# Side-chain replacements in a minibinder against a plasmid maintenance system killer protein

The surface covered by the binder combined the target's N-terminal strand, a pair of strands near its C-terminus, and parts of nearby helices. It offered hydrophobic side chains, acidic groups and exposed backbone. The target was a plasmid maintenance system killer protein from Spirosomataceae, and the binder was a helical protein of 90 residues.

Target sequence: MIIEFDNDDLYNYYLGSFKGKPKFPMAVQNQFRKVVSLFQTASSFSEIKKINSLRIHPLKRDLMGYYSARINDQYRLIFELKSEENGDEVLEIIIIEDLTDYH

Starting binder: MSMRELIELAIEAVEAMRKADSVAEREAIAERYIAALEARFASLQQRGLFPNQAEAQYKLKTLKYLLRRYARRGDIKRVLKRLERLRREQ

Co-folded model of the target and the binder:
Amino acid sequence: MIIEFDNDDLYNYYLGSFKGKPKFPMAVQNQFRKVVSLFQTASSFSEIKKINSLRIHPLKRDLMGYYSARINDQYRLIFELKSEENGDEVLEIIIIEDLTDYH
Amino acid sequence: MSMRELIELAIEAVEAMRKADSVAEREAIAERYIAALEARFASLQQRGLFPNQAEAQYKLKTLKYLLRRYARRGDIKRVLKRLERLRREQ
Repeated sequence: MIIEFDNDDLYNYYLGSFKGKPKFPMAVQNQFRKVVSLFQTASSFSEIKKINSLRIHPLKRDLMGYYSARINDQYRLIFELKSEENGDEVLEIIIIEDLTDYH
Repeated sequence: MSMRELIELAIEAVEAMRKADSVAEREAIAERYIAALEARFASLQQRGLFPNQAEAQYKLKTLKYLLRRYARRGDIKRVLKRLERLRREQ
């Protein structure tokens, strides 16, 4: 799937080029990169929903199209799923929004 | 290097579409440049000039998406931001 970032810090963490005070342990950063790379490689959103360890679920409140995926017991990846027409097909786009502490 | 050439061609496409007077005209320009991107990609691929074929295919897919998105929506700031990110990644 196509990956976009609405969070510049997370984009730089993904590239391994973040400069500044670290906000996340290295293990969390490594797992974040692994999960985003997995989303990029997957052909559809339904493929990643089948991965039980990610515990993908929609956010219940205000935001249609927003989802959570598990990074570890403490951190969740928040992203939006959009669909865009591209000629004769529909593309699924993942927009990376936030990496947040979950409790 | 080789992917940078394709990214520059995509930036040229956005500049050409920016001068268009309608969505239909932008879409025609986008499809012309997408065909040129695909032809150039195929030539570079045949010459073995991409270090990582899967990454190159993903980037081509992204460039085509960005041109079609701009043609339909006219959201130049978002599309240029993504194109600049791709250029820096090279």

The structures were modeled, so every binding effect described here is a prediction, not a measurement.

At the start, the binder's helix 3 lay against target I2, Q40, L91 and I93 and reached the stretch from E84 to N86. Helix 4 faced target E4, D6, D8, Y11 and L15. Each mutant carried its replacements on the parent, meaning the best design up to that point, and was compared with it.

## R85S

Modeling suggested that, upon R85S, the binder lost much of its affinity for the target. In helix 4, R85 had formed a salt bridge with target D8, hydrogen-bonded to the backbone of target F5, and met target Y11 through both packing and a backbone hydrogen bond. Serine is short and uncharged, and presumably could not span these partners. The mutant had no reliable bound structure and was dropped.

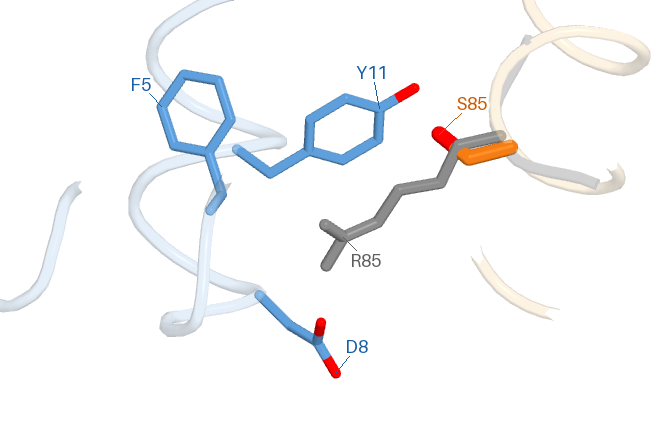
R85S overlaid on the parent's pose near target F5, D8 and Y11, with the old side chain gray, the new one orange and target residues blue. Only one of the repeated predictions is pictured each time, with dashes for its possible hydrogen bonds; only those that persist from model to model count as bonds in the text.

## I11F + R82L

With I11F + R82L, predicted binding moved upward, and the mutant became the parent. Position 11, in the binder's helix 1, made no lasting target contact before or after. In helix 4, R82 had grazed target I3, and L82 grazed target E4. Binder R69 switched its salt bridge from target E84 to E4, and binder R78 gained a hydrogen bond to the target's F5 backbone. Neither replacement could be credited alone.

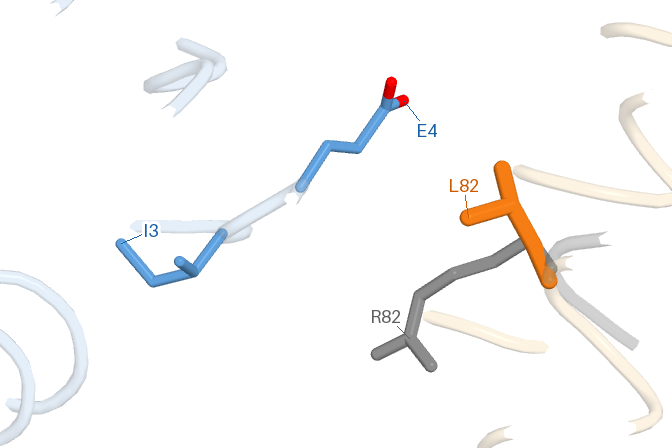
R82L beside target I3 and E4.

## K59Y

In the modeled complex, K59Y was an affinity-enhancing replacement, and it was carried forward. Neither lysine nor tyrosine at this helix 3 position held a steady contact with the target, and neighboring binder Y58 lost its packing against target I2. The contacts did not explain the gain.

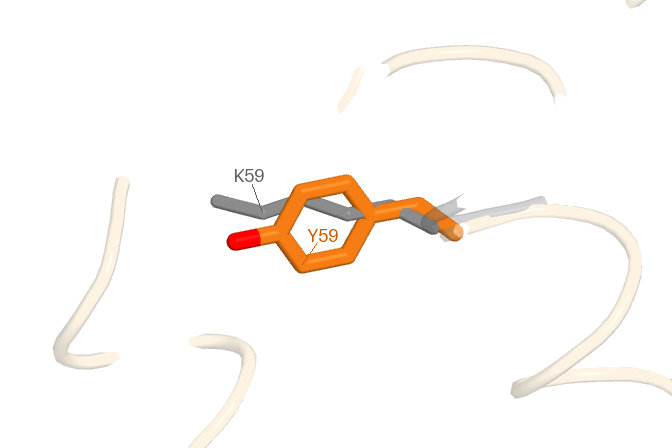
K59Y, with no target residue close enough to be drawn.

## Y65A

Carrying Y65A, the binder was predicted to bind far more weakly than the parent. From helix 3, Y65 had covered target I2, E84, L91 and I93, and hydrogen-bonded to target E4. Alanine's methyl group could cover little of that largely hydrophobic patch, which may have contributed to the loss in this parent. No dependable binding arrangement emerged, and the replacement was discarded.

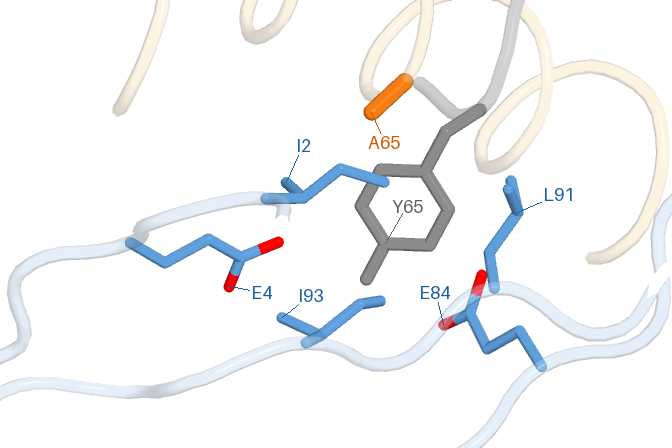
Y65A with target I2, E4, E84, L91 and I93.

## R85A + R88N

Modeling suggested that R85A + R88N cost the binder a large part of its affinity. The pair removed the arginine that joined target F5, D8 and Y11, along with a second helix 4 arginine that had hydrogen-bonded to target N12. The mutant could not be placed on the target with confidence and was rejected. Given R85S, losing R85 might have sufficed, leaving the effect of R88N unknown.

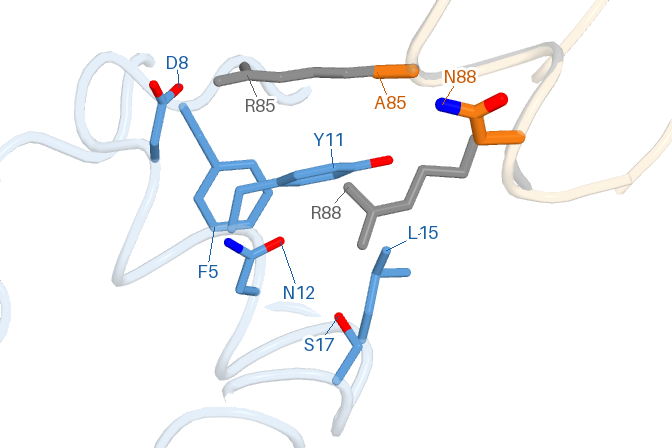
R85A + R88N overlaid on the parent's pose near target F5, D8, Y11, N12, L15 and S17.

## R78K + K81H

For R78K + K81H, the direction of predicted binding was downward, so the parent stayed. Binder R78 had paired with target D6 and hydrogen-bonded to the F5 backbone, whereas K78 only brushed F5. One helical turn away, the salt bridge from binder K81 to target D8 became a hydrogen bond from H81. Lysine lacks arginine's broad hydrogen-bonding head, and histidine is mostly neutral, so either replacement could have loosened the hold on this acidic patch.

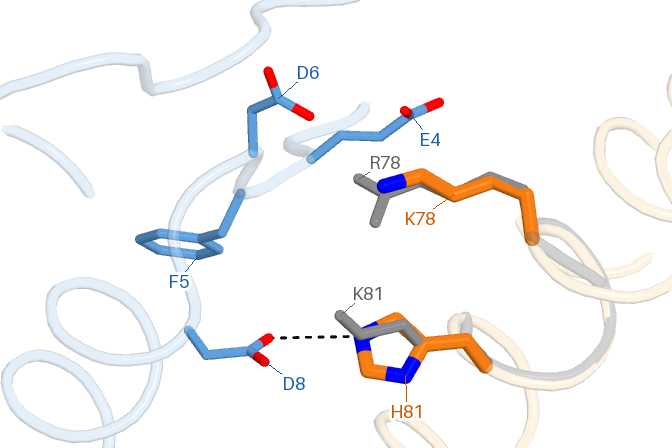
R78K + K81H facing target E4, F5, D6 and D8.

## E55M

E55M was a strongly affinity-enhancing replacement in the model and gave the next parent. The glutamate in helix 3 had made no stable target contact, but methionine settled against target Q40. Binder A54 now touched target T41, and binder Y58 packed against target M1 and I3 while giving up its hydrogen bond to the I3 backbone. A flexible, nonpolar side chain is easier to bury than a carboxylate and probably let this part of the helix fit more closely.

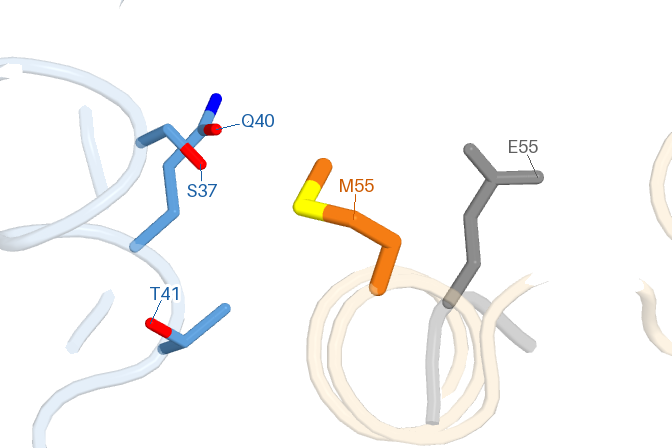
E55M near target S37, Q40 and T41.

## Y58K

With Y58K, the binder's predicted interaction was much weaker than the parent's, and the mutant was set aside. The tyrosine in helix 3 had rested on target M1, I3 and Q40, while lysine met only target T41. Binder A54 lost T41, binder R78 lost its salt bridge with target E4, and binder R88 lost its packing against target L15. A narrow, charged chain was probably a poor substitute for a broad ring over this partly hydrophobic surface.

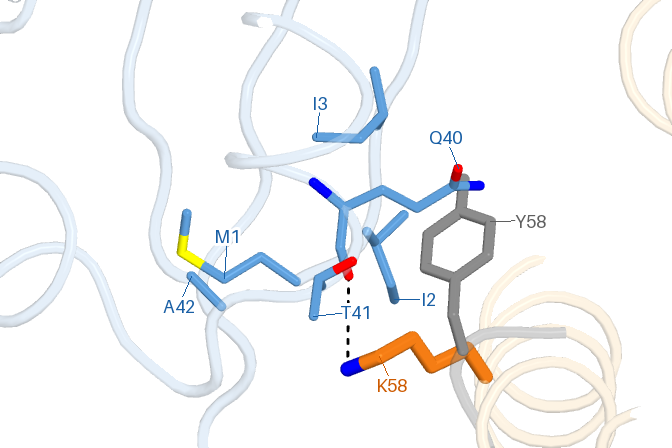
Y58K among target M1, I2, I3, Q40, T41 and A42.

## L82N

Modeling suggested that the binder roughly retained its affinity upon L82N, and leucine was kept. Both side chains only skimmed target E4. Binder R69 switched back from target E4 to E84, binder R78 lost its bond to the target's F5 backbone, and binder E89 gained contact with target Y14. Position 82 evidently did not need to be hydrophobic.

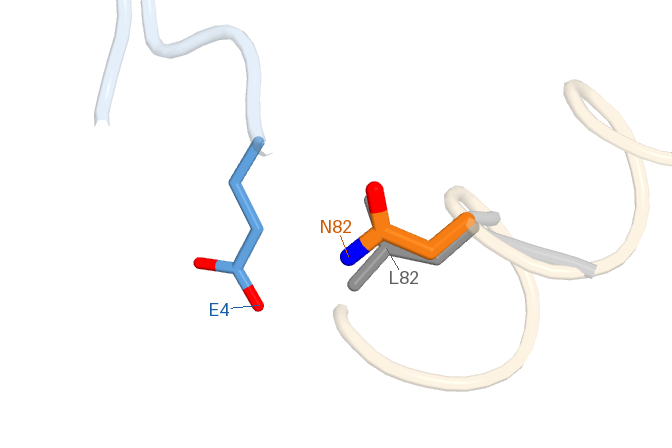
L82N next to target E4.

## Q53P

Q53P sent predicted binding neither up nor down to any clear degree, and it was not adopted. Neither residue engaged the target, although distant binder R88 lost contact with target L15. Proline often disrupts helices, but position 53 lay near the start of helix 3, where it is usually easier to accommodate.

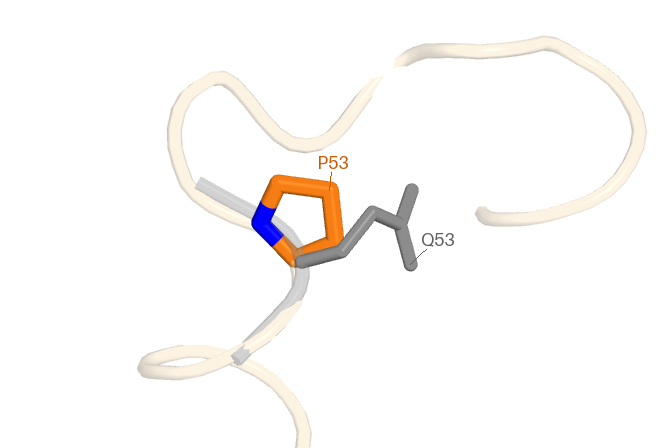
Q53P, with no target residue within drawing range.

## Y65A + R73A

In the computed complex, Y65A + R73A was close to affinity-neutral, and the parent was retained. A65 gave up the tyrosine's contacts with target I2, E4, L91 and I93 and made a backbone hydrogen bond with target N86. A73 lost the salt bridge to target E84, but binder R69 took up that partner. Binder Y58 also traded packing against target I3 for a bond to its backbone.

Y65A alone had been very damaging, but this mutant also differed by R73A and the inherited E55M. Either might have compensated, so the need for a ring at 65 appeared to depend on context.

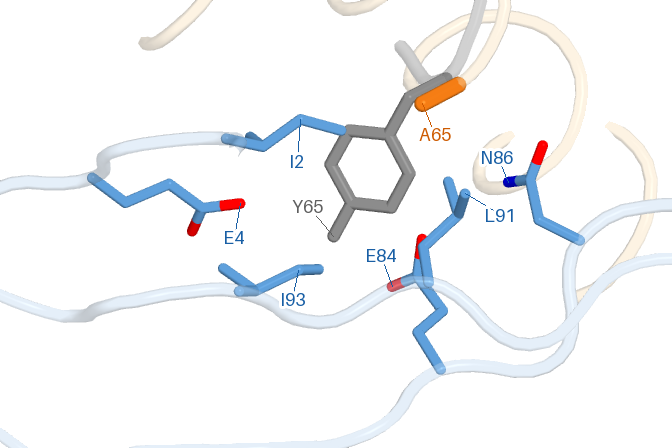
Y65A with target I2, E4, E84, N86, L91 and I93.

## R68S

Carrying R68S, the binder about matched the parent in predicted affinity, and arginine stayed. In helix 3, R68 had leaned against target N86, and serine hydrogen-bonded to it instead. Binder R72 gained a salt bridge with target E84. A small polar contact seemed to serve as well as a long side chain here.

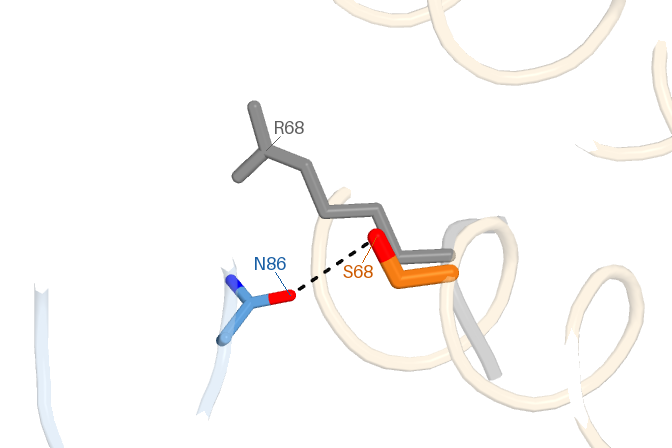
R68S beside target N86.

## Y58V + Y65E

Modeling suggested a steep loss of affinity upon Y58V + Y65E, which was discarded. The tyrosines had covered target M1, I3 and Q40 from position 58, and target I2, L91 and I93 from position 65. Valine offered less surface, while glutamate would bring negative charge to a hydrophobic patch flanked by target E4 and E84. No trustworthy complex was obtained, and the two effects could not be separated.

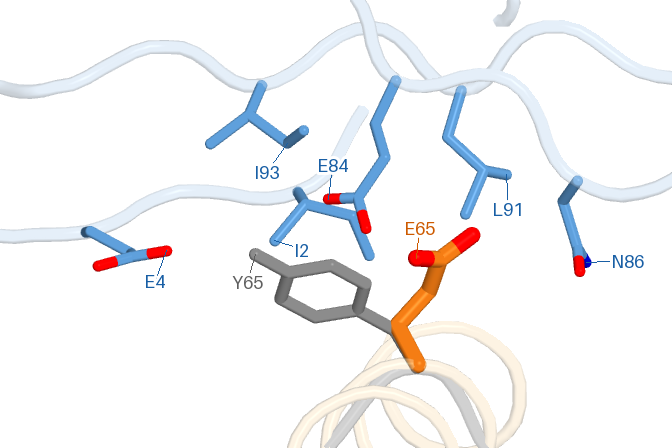
Y65E overlaid on the parent's pose near target I2, E4, E84, N86, L91 and I93.

## R68Y

Predicted binding stayed about level with R68Y, and the parent was unchanged. Tyrosine lay against target N86 as arginine had. Together with R68S, this suggested that position 68 depended little on size or charge.

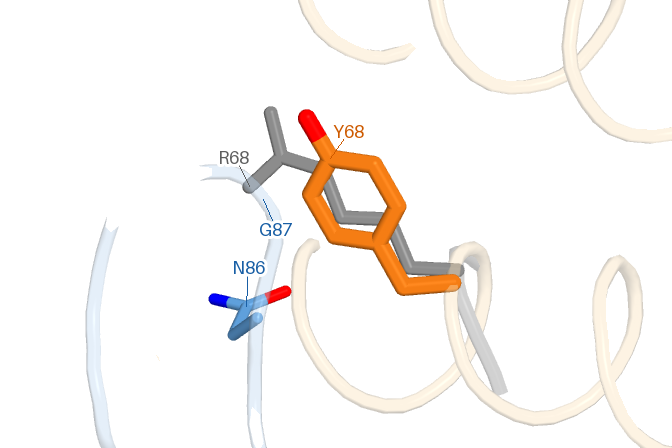
R68Y beside target N86 and G87.

## R73E

R73E was essentially affinity-neutral in the model and was not carried forward. The charge reversal in helix 3 removed a salt bridge with target E84, but binder R72 formed one instead, a plausible compensation. In the binder's helix 4, E89 gained target Y14, while R78 and R88 lost contact with target F5 and L15, respectively.

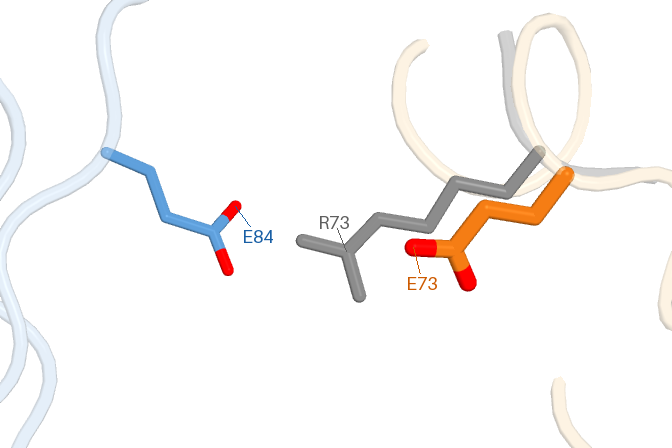
R73E near target E84.

## R85P

Carrying R85P, the binder was expected to hold the target far more weakly than the parent did, and the mutant was rejected. Proline still touched target Y11 but lost the salt bridge to target D8 and the hydrogen bonds with F5 and Y11. Binder R78, R88 and E89 also lost contacts, and new ones from binder Y65, L82 and E89 did not make up the difference. Proline may have strained helix 4, but the feature shared with the serine and alanine mutants was the missing arginine.

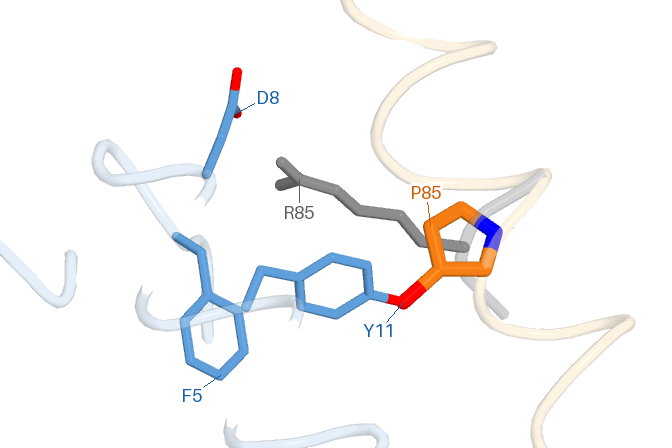
R85P facing target F5, D8 and Y11.

## Y65F

Modeling suggested that the binder gained affinity upon Y65F, which became the parent. Removing the hydroxyl cost the hydrogen bond to target E4, but the ring still covered target I2, L91 and I93. F65 added packing against target E84 and N86, plus a backbone hydrogen bond with N86. Binder R69 and R72 gained salt bridges with target E84 and E85, respectively, while binder R78 lost its bond to target F5. Freed of the hydroxyl, the ring may have seated more comfortably.

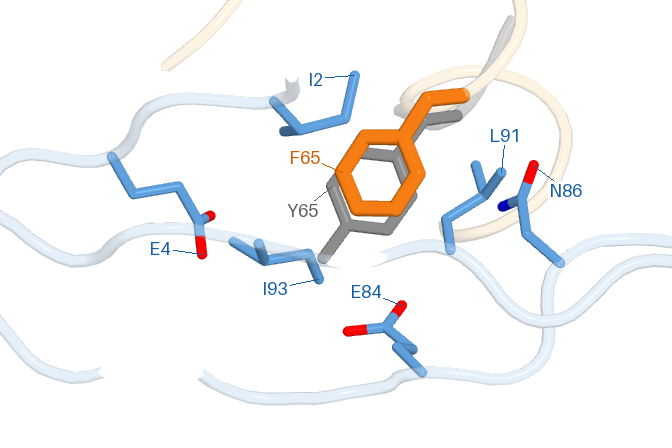
Y65F among target I2, E4, E84, N86, L91 and I93.

## The final design

The best design carried I11F + E55M + K59Y + Y65F + R82L. Its interface was modeled with confidence, and its predicted binding was far stronger than that of the starting binder.

Final binder: MSMRELIELAFEAVEAMRKADSVAEREAIAERYIAALEARFASLQQRGLFPNQAMAQYYLKTLKFLLRRYARRGDIKRVLKLLERLRREQ

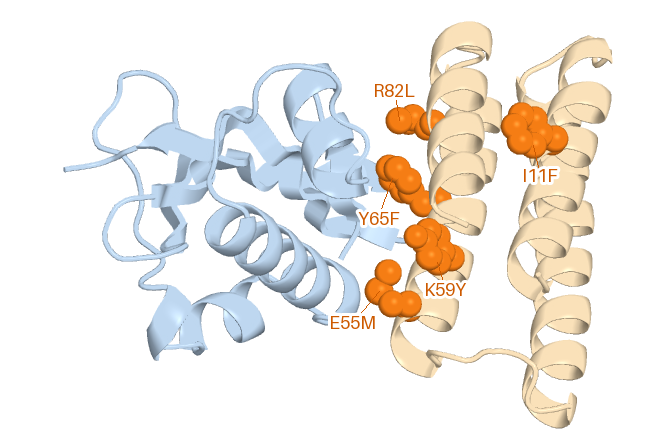
The final complex, with the target pale blue, the binder pale orange and side chains that differ from the start shown as orange spheres.

## What this target wanted from a binder

On the binder's helix 3, the predictions favored nonpolar and aromatic surface: methionine at 55 against target Q40, tyrosine at 58 over target M1, I3 and Q40, and phenylalanine at 65 over target I2, L91 and I93. The ring at 65 was preferred, although alanine was tolerated in one background.

On helix 4, they favored long, positive side chains facing target E4, D6 and D8. Binder R85 was the clearest requirement, since every mutant lacking it fared far worse, and R78 and K81 were better kept as a pair. Near target E84, neighboring binder arginines seemed able to stand in for one another, while binder positions 53, 68, 73 and 82 tolerated the changes tried.

The predictions argued against shortening R85, putting lysine at 58, restoring glutamate at 55, or exchanging both helix 3 rings for valine and glutamate.